Client: The target is an AAA domain-containing protein from Bacillota: MSNKIIVTSEKNNIGKSLYCVKISNELCSMEISKENKKVVIVEFSEKNKSIAEYLELEEQIIYDIKDALDGVCNIDQAIINISDKIDLLPTPRLKDKLSNVEMSSFNKLISELERSYDYIIIEAAKISKCYCINVKDINSIIILNNNEFSSLAQINDDFIVASENSIKNKFIIINKYDSSSAKKNEALNIKDFSKVFPEPILSFVKYDDKYDSLKSDYFLTKNNDELSKVIEDISKKIY
The starting design is a 74-residue minibinder: SLEVEVAEINGRVFLRVEKGNLKAAKLLDPEEMDDEGIDEFVENLMEDKGLTEEDGEQIRKAMKEFFKEYRKRH

Modelled complex:
Amino acid sequence: MSNKIIVTSEKNNIGKSLYCVKISNELCSMEISKENKKVVIVEFSEKNKSIAEYLELEEQIIYDIKDALDGVCNIDQAIINISDKIDLLPTPRLKDKLSNVEMSSFNKLISELERSYDYIIIEAAKISKCYCINVKDINSIIILNNNEFSSLAQINDDFIVASENSIKNKFIIINKYDSSSAKKNEALNIKDFSKVFPEPILSFVKYDDKYDSLKSDYFLTKNNDELSKVIEDISKKIY
Amino acid sequence: SLEVEVAEINGRVFLRVEKGNLKAAKLLDPEEMDDEGIDEFVENLMEDKGLTEEDGEQIRKAMKEFFKEYRKRH
């Protein structure tokens, strides 16, 4: 059975794609066995900029995840390689193609991927409203958001889904943490989140404008920054 | 205009207030939020954020209605 991870957020541009690629890289780098562990990222979300766009690989896409789900192609025809041991099942280029996906189709897709991959990382929108994903089959969930007031309820909705389905590893990452606004009581602070959610599963990554203009090499290489430390800590627990 | 939200999330109570560029997000202690506690809290918030008396009345009303229902549940 493959290790299945969801990276989820209701918010756009919160860093789901970055976290999916970074976790994939970290899991691959942690392999100490002589076995080659393989990772696939299942990009099941619609957003402004896809993983393929961040990595400048759009021209390699012939079929997307919707084509595979609909049986237009075999799954391997939709998969592209993004790094040595990391593959991508890309989101459609056209908007509104991911609605009305049935759980049976998504389950079939995941079952086929389990034959070839040790890790399946699913990028998803709001998991509490993503009815085609069988949450009971998920080993780890990463709930990604920021410290705006609206984030609190959004995180809690997904945390409840994860808890009610007995997901073994649950993580909450407050990305783009605005400490200036928090100090002014204009946004939520660290203590606010700690009162609501268990401290051991909470991580905070400060906002940095470098993340607004990342180049493809940042995604694919290991760095020595606050985000990379959070990725390392979470990946060790997922491993 | 003034936006006021009082929300209970996983057993904790939060207040959001927005008016144009003015923003407040505050964790509330329900044990301190009787009518007098609410009045004191709103007075301090009005002073800190420069809100009008009319704004303060809107916030008081929202908080008092929320905690009236909150105390029925607890």
How does it sit on the target?

Consultant: Its strands cover a largely hydrophobic patch. Binder F14 lies against target F149, L152, L188, D192 and V196, and binder I9 against target L152, A153 and N156. On one side, binder N10 and R12 hydrogen-bond to the target backbone at V196 and K195, respectively. Along the target's loop, binder A25 pairs backbones with N185, while binder K49 bonds to the backbone of K184. These structures, and every gain, loss or tie, are computed estimates rather than measurements.

Client: What happens in the first trial, with R to Q at binder position 16?

Consultant: Predicted binding is much weaker. R16, on the second strand, rests against target F149, whereas the glutamine variant cannot be placed reliably. Arginine can stack on an aromatic ring, and glutamine may replace that contact poorly. The starting design stays.

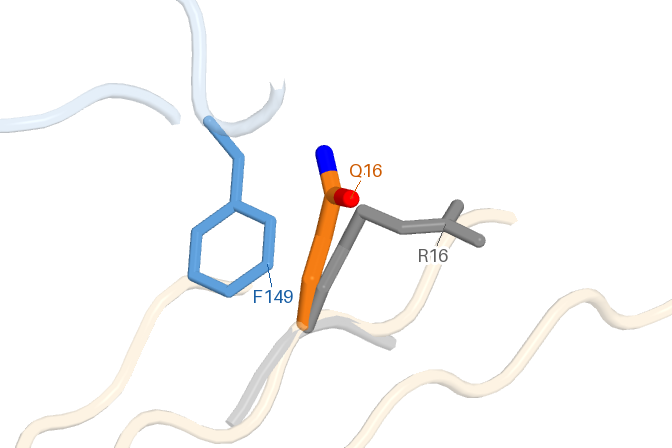
R to Q at position 16 near target F149, with the old side chain gray, the new one orange and target residues blue. The close-ups each come from a single predicted structure, whose polar contacts are dashed; the description keeps to bonds found in a majority of the models.

Client: What about A to V at position 25?

Consultant: It ranks higher and becomes the best design so far. This third-strand residue keeps its backbone hydrogen bond with target N185, but where alanine touches target A187, valine reaches F149 and L188. Its extra methyl groups probably fill hydrophobic space without disturbing the backbone pairing.

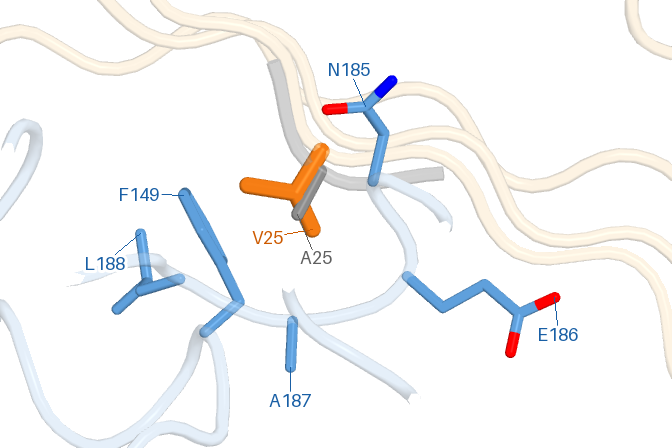
A to V at position 25, with target F149, N185, E186, A187 and L188.

Client: With V25 carried forward, how does R to H at position 12 fare?

Consultant: Predicted binding is essentially unchanged, so R12 stays. On the second strand, histidine reproduces arginine's bond to the target K195 backbone and its packing against K195 and V196. Binder V25 also picks up target E186 and A187. Arginine itself seems dispensable when its contacts are preserved.

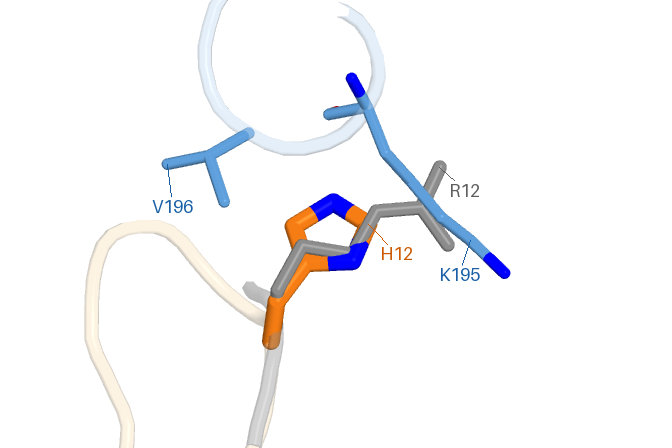
R to H at position 12, beside target K195 and V196.

Client: And R to L at position 12 together with V to I at position 25?

Consultant: That pair ranks far lower than the best design so far. Leucine still touches target K195 and V196 but loses the hydrogen bond. Isoleucine retains target F149 and N185 while trading L188 for E186 and A187. The missing bond or a poorer fit of the larger isoleucine could be responsible; this trial cannot separate them.

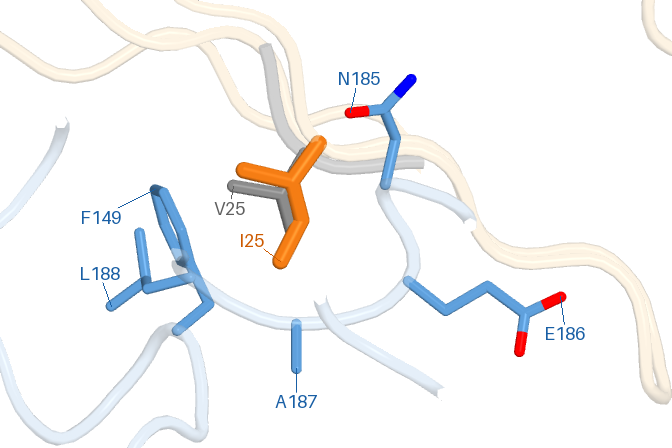
V to I at position 25, with target F149, N185, E186, A187 and L188.

Client: What does E to Y at position 5 do?

Consultant: It makes predicted binding weaker. E5, on the first strand, only grazes target F149, while tyrosine settles against it. Pairing aromatic rings sounds attractive, and the contacts do not explain the drop.

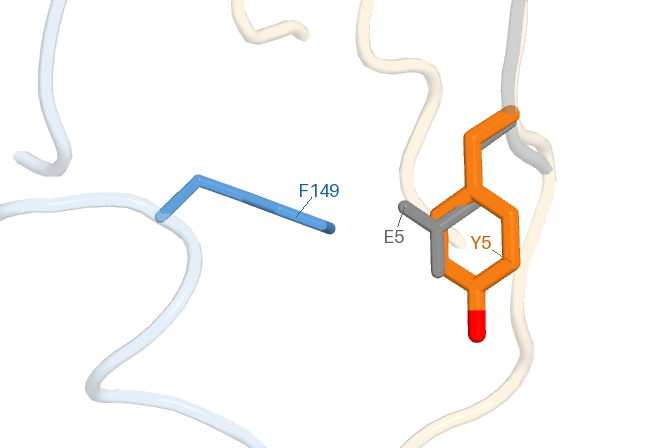
E to Y at position 5, beside target F149.

Client: How about F to D at position 14 with K to L at position 26?

Consultant: The variant ranks far lower. No dependable bound arrangement emerges to replace F14's broad packing from the second strand or K26's contact with target N185 from the third. Putting a small, charged aspartate against a hydrophobic patch is probably costly, though the leucine may contribute too.

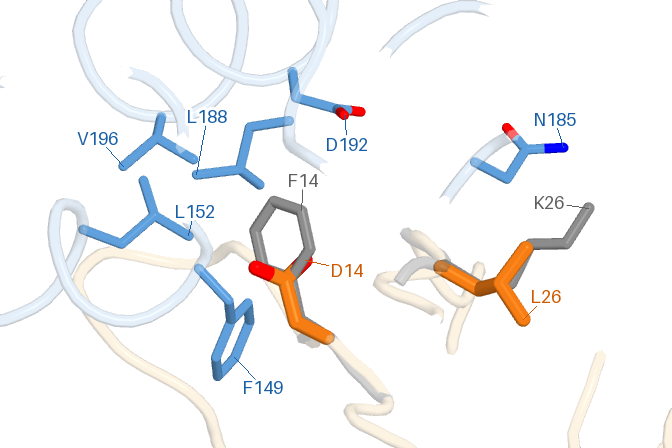
F to D at position 14 and K to L at position 26, overlaid on the earlier pose, with target F149, L152, N185, L188, D192 and V196.

Client: What comes of I to K at position 9?

Consultant: Predicted binding is far weaker. From the first strand, isoleucine nestles against L152, A153 and N156 on a target helix; with lysine, the binder's placement becomes uncertain. This partly nonpolar surface probably offers little compensation for stripping water from a charge.

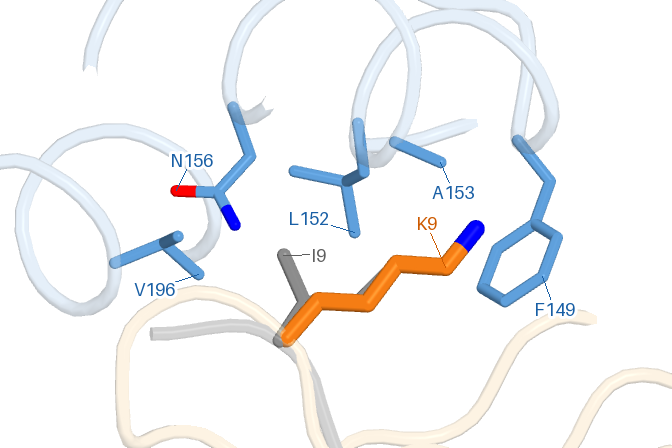
I to K at position 9, overlaid on the earlier pose, with target F149, L152, A153, N156 and V196.

Client: And K to E at position 26?

Consultant: It ranks much lower. Lysine lies against target N185, and the glutamate variant finds no convincing fit. Reversing the charge might upset interactions near the target loop or within the binder, but that contact alone does not explain so large an effect.

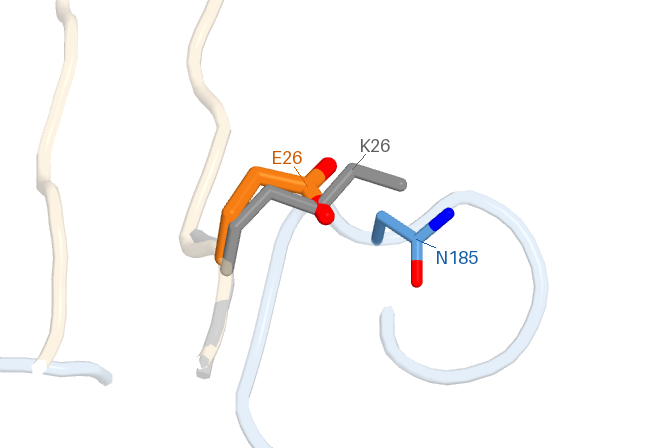
K to E at position 26, overlaid on the earlier pose, beside target N185.

Client: Suppose a trial combines R to F at position 12 and R to E at position 16?

Consultant: Predicted binding is weaker. Phenylalanine keeps the packing against target K195 and V196 but lacks the hydrogen bond. Glutamate still meets target F149, as binder E5 now does, and binder V25 adds target E186 and A187. Neither swap can be blamed alone. Since this complex holds together without a positive residue at position 16, lost charge cannot fully explain the earlier glutamine result.

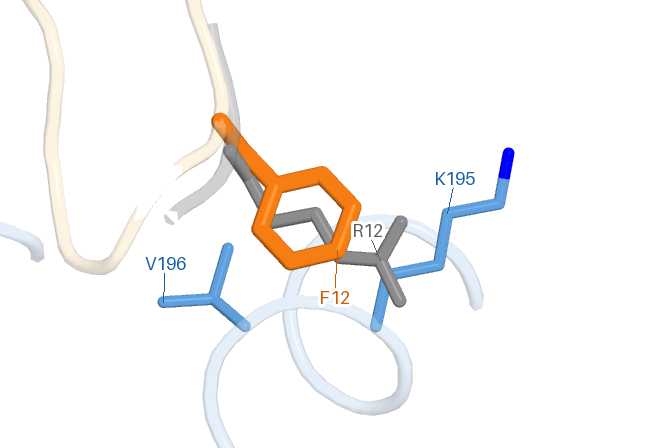
R to F at position 12, beside target K195 and V196.

Client: What about I to E at position 9 plus K to E at position 49?

Consultant: Together they rank far lower, with no trustworthy placement. Before the swaps, I9 covers the target helix and K49, on the binder's first helix, bonds to the target K184 backbone. Glutamate is a poor hydrophobic substitute and normally cannot donate that bond, so either swap could hurt.

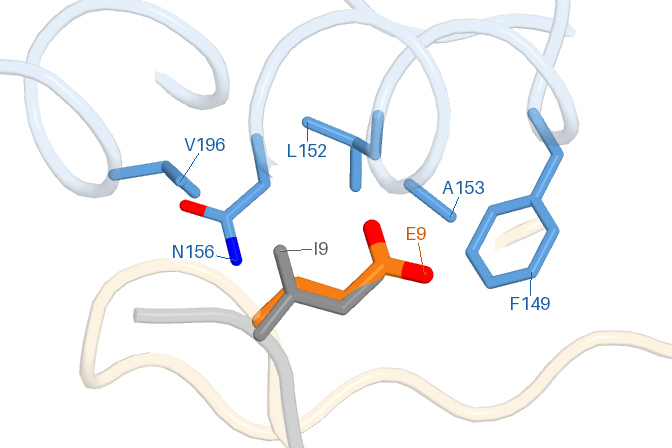
I to E at position 9, overlaid on the earlier pose, with target F149, L152, A153, N156 and V196.

Client: How does N to D at position 10 turn out?

Consultant: Much weaker predicted binding follows. N10, in a binder loop, hydrogen-bonds to the target V196 backbone, while the aspartate variant has no well-defined position on the target. The side chains share a shape, but asparagine can donate a hydrogen bond to a backbone carbonyl, which aspartate would probably repel.

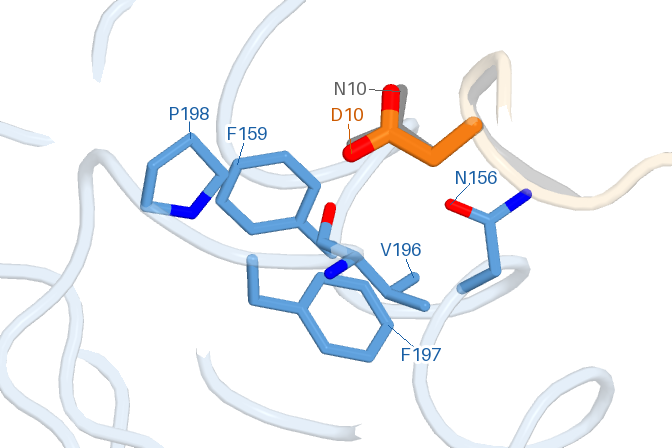
N to D at position 10, overlaid on the earlier pose, with target N156, F159, V196, F197 and P198.

Client: And E to A at position 5 with R to L at position 12?

Consultant: This combination ranks far lower, and its docking is unresolved. Alanine shortens a side chain that only brushes target F149, and leucine cannot make arginine's bond to target K195. Every trial with a nonpolar residue at position 12 fares poorly so far, suggesting the bond matters, but each includes another swap.

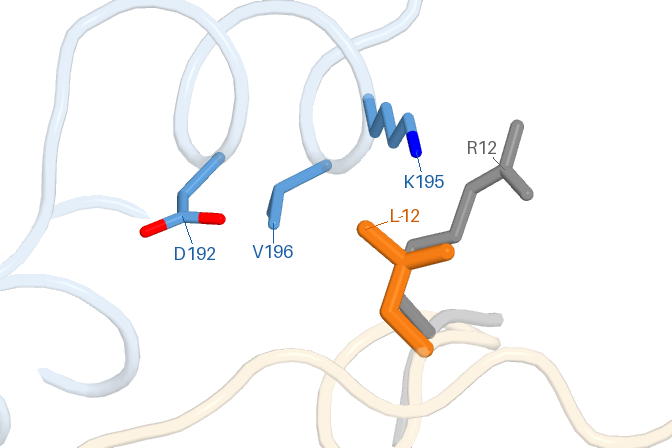
R to L at position 12, with target D192, K195 and V196.

Client: What happens with V to F at position 6 and D to E at position 48?

Consultant: Predicted binding is stronger, and both swaps join V25 in the best design so far. Neither original residue contacts the target consistently. Now F6, on the first strand, skims target F149, and E48, on the first helix, hydrogen-bonds to target N185. Binder E5 and A7 also gain packing against target F149, and binder I9 against target V196. Glutamate's longer reach may secure the loop, and phenylalanine may adjust how the strand sits, but neither effect is isolated.

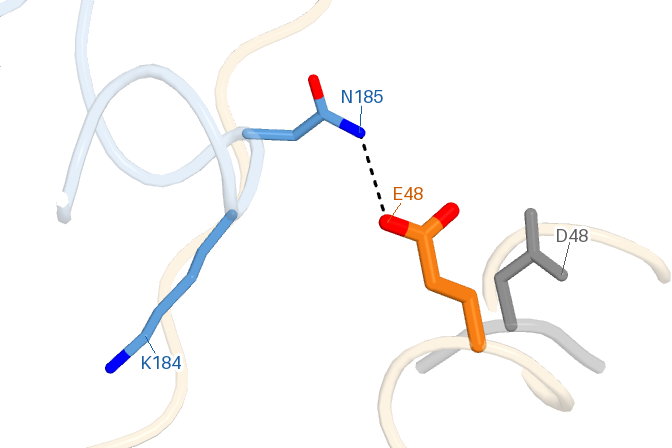
D to E at position 48, beside target K184 and N185.

Client: On that design, what does L to M at position 27 do?

Consultant: It ranks about level, so L27 remains. Leucine, on the third strand, touches target K195; the more flexible methionine reaches target D192 as well. Meanwhile, binder N10 loses its packing against target V196, so the changes may offset each other.

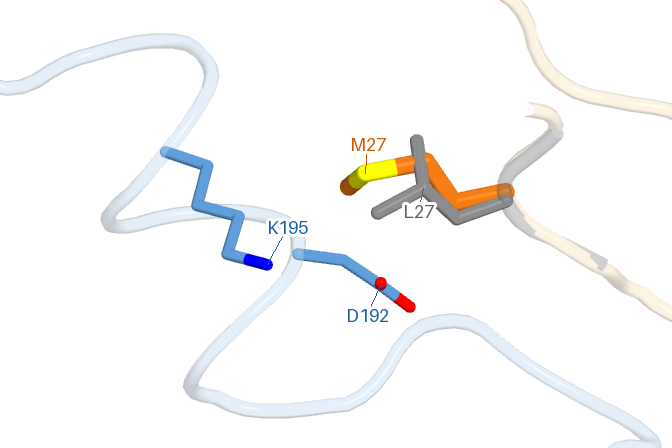
L to M at position 27, beside target D192 and K195.

Client: And I to T at position 9?

Consultant: Predicted binding comes out weaker. Threonine retains target N156 and V196 but gives up L152 and A153, and binder N10 loses its packing against target V196. Binder R12's positive charge also no longer sits close to that of target K195, but any relief seems outweighed by the smaller, more polar threonine covering less of the helix.

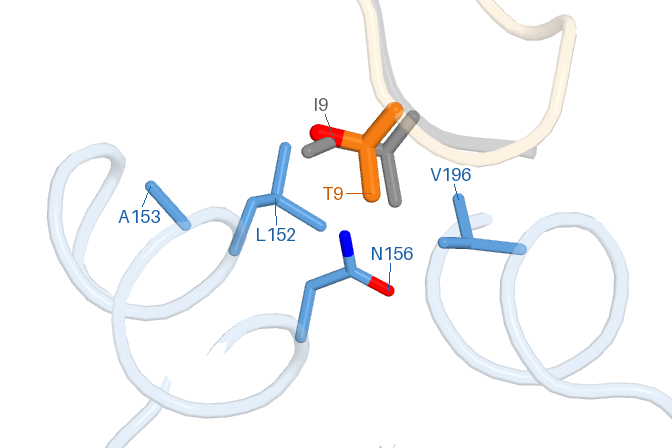
I to T at position 9, with target L152, A153, N156 and V196.

Client: Which design is best overall?

Consultant: The one carrying V to F at position 6, A to V at position 25 and D to E at position 48. It ranks far higher than the start, and its interface is predicted with confidence.
Its sequence is: SLEVEFAEINGRVFLRVEKGNLKAVKLLDPEEMDDEGIDEFVENLMEEKGLTEEDGEQIRKAMKEFFKEYRKRH

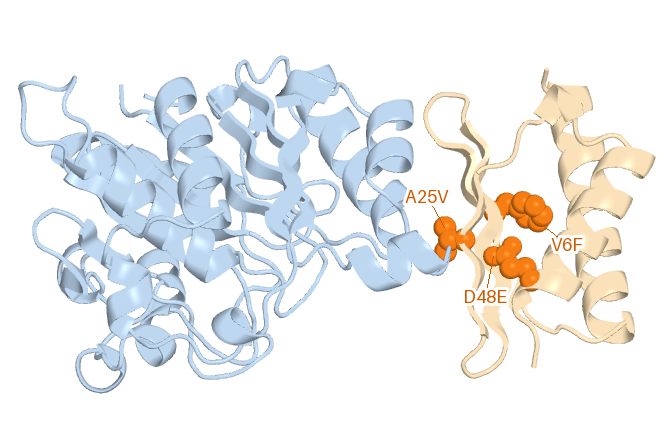
The whole final complex, with the target pale blue, the binder pale orange and side chains that differ from the start as orange spheres.

Client: So what does this target want from a binder?

Consultant: The predictions favor a hydrophobic center: isoleucine at binder position 9, phenylalanine at 14 and valine at 25, together covering target F149, L152, A153, L188 and V196. Single swaps support the choices at 9 and 25, while the case for F14 rests on its contacts and a paired swap.

Around that center, they favor hydrogen-bond donors facing the target backbone: asparagine at binder position 10, arginine or histidine at 12, and possibly lysine at 49. They also favor keeping binder R16 against target F149 and binder K26 beside target N185, with binder F6 and E48 adopted together. Position 27 accepts leucine or methionine.

They argue against charged or small polar residues at position 9, aspartate at 10, glutamine at 16, glutamate at 26 and tyrosine at 5. Less certainly, they discourage nonpolar residues at 12, aspartate at 14 and isoleucine at 25. An added contact alone does not guarantee stronger predicted binding.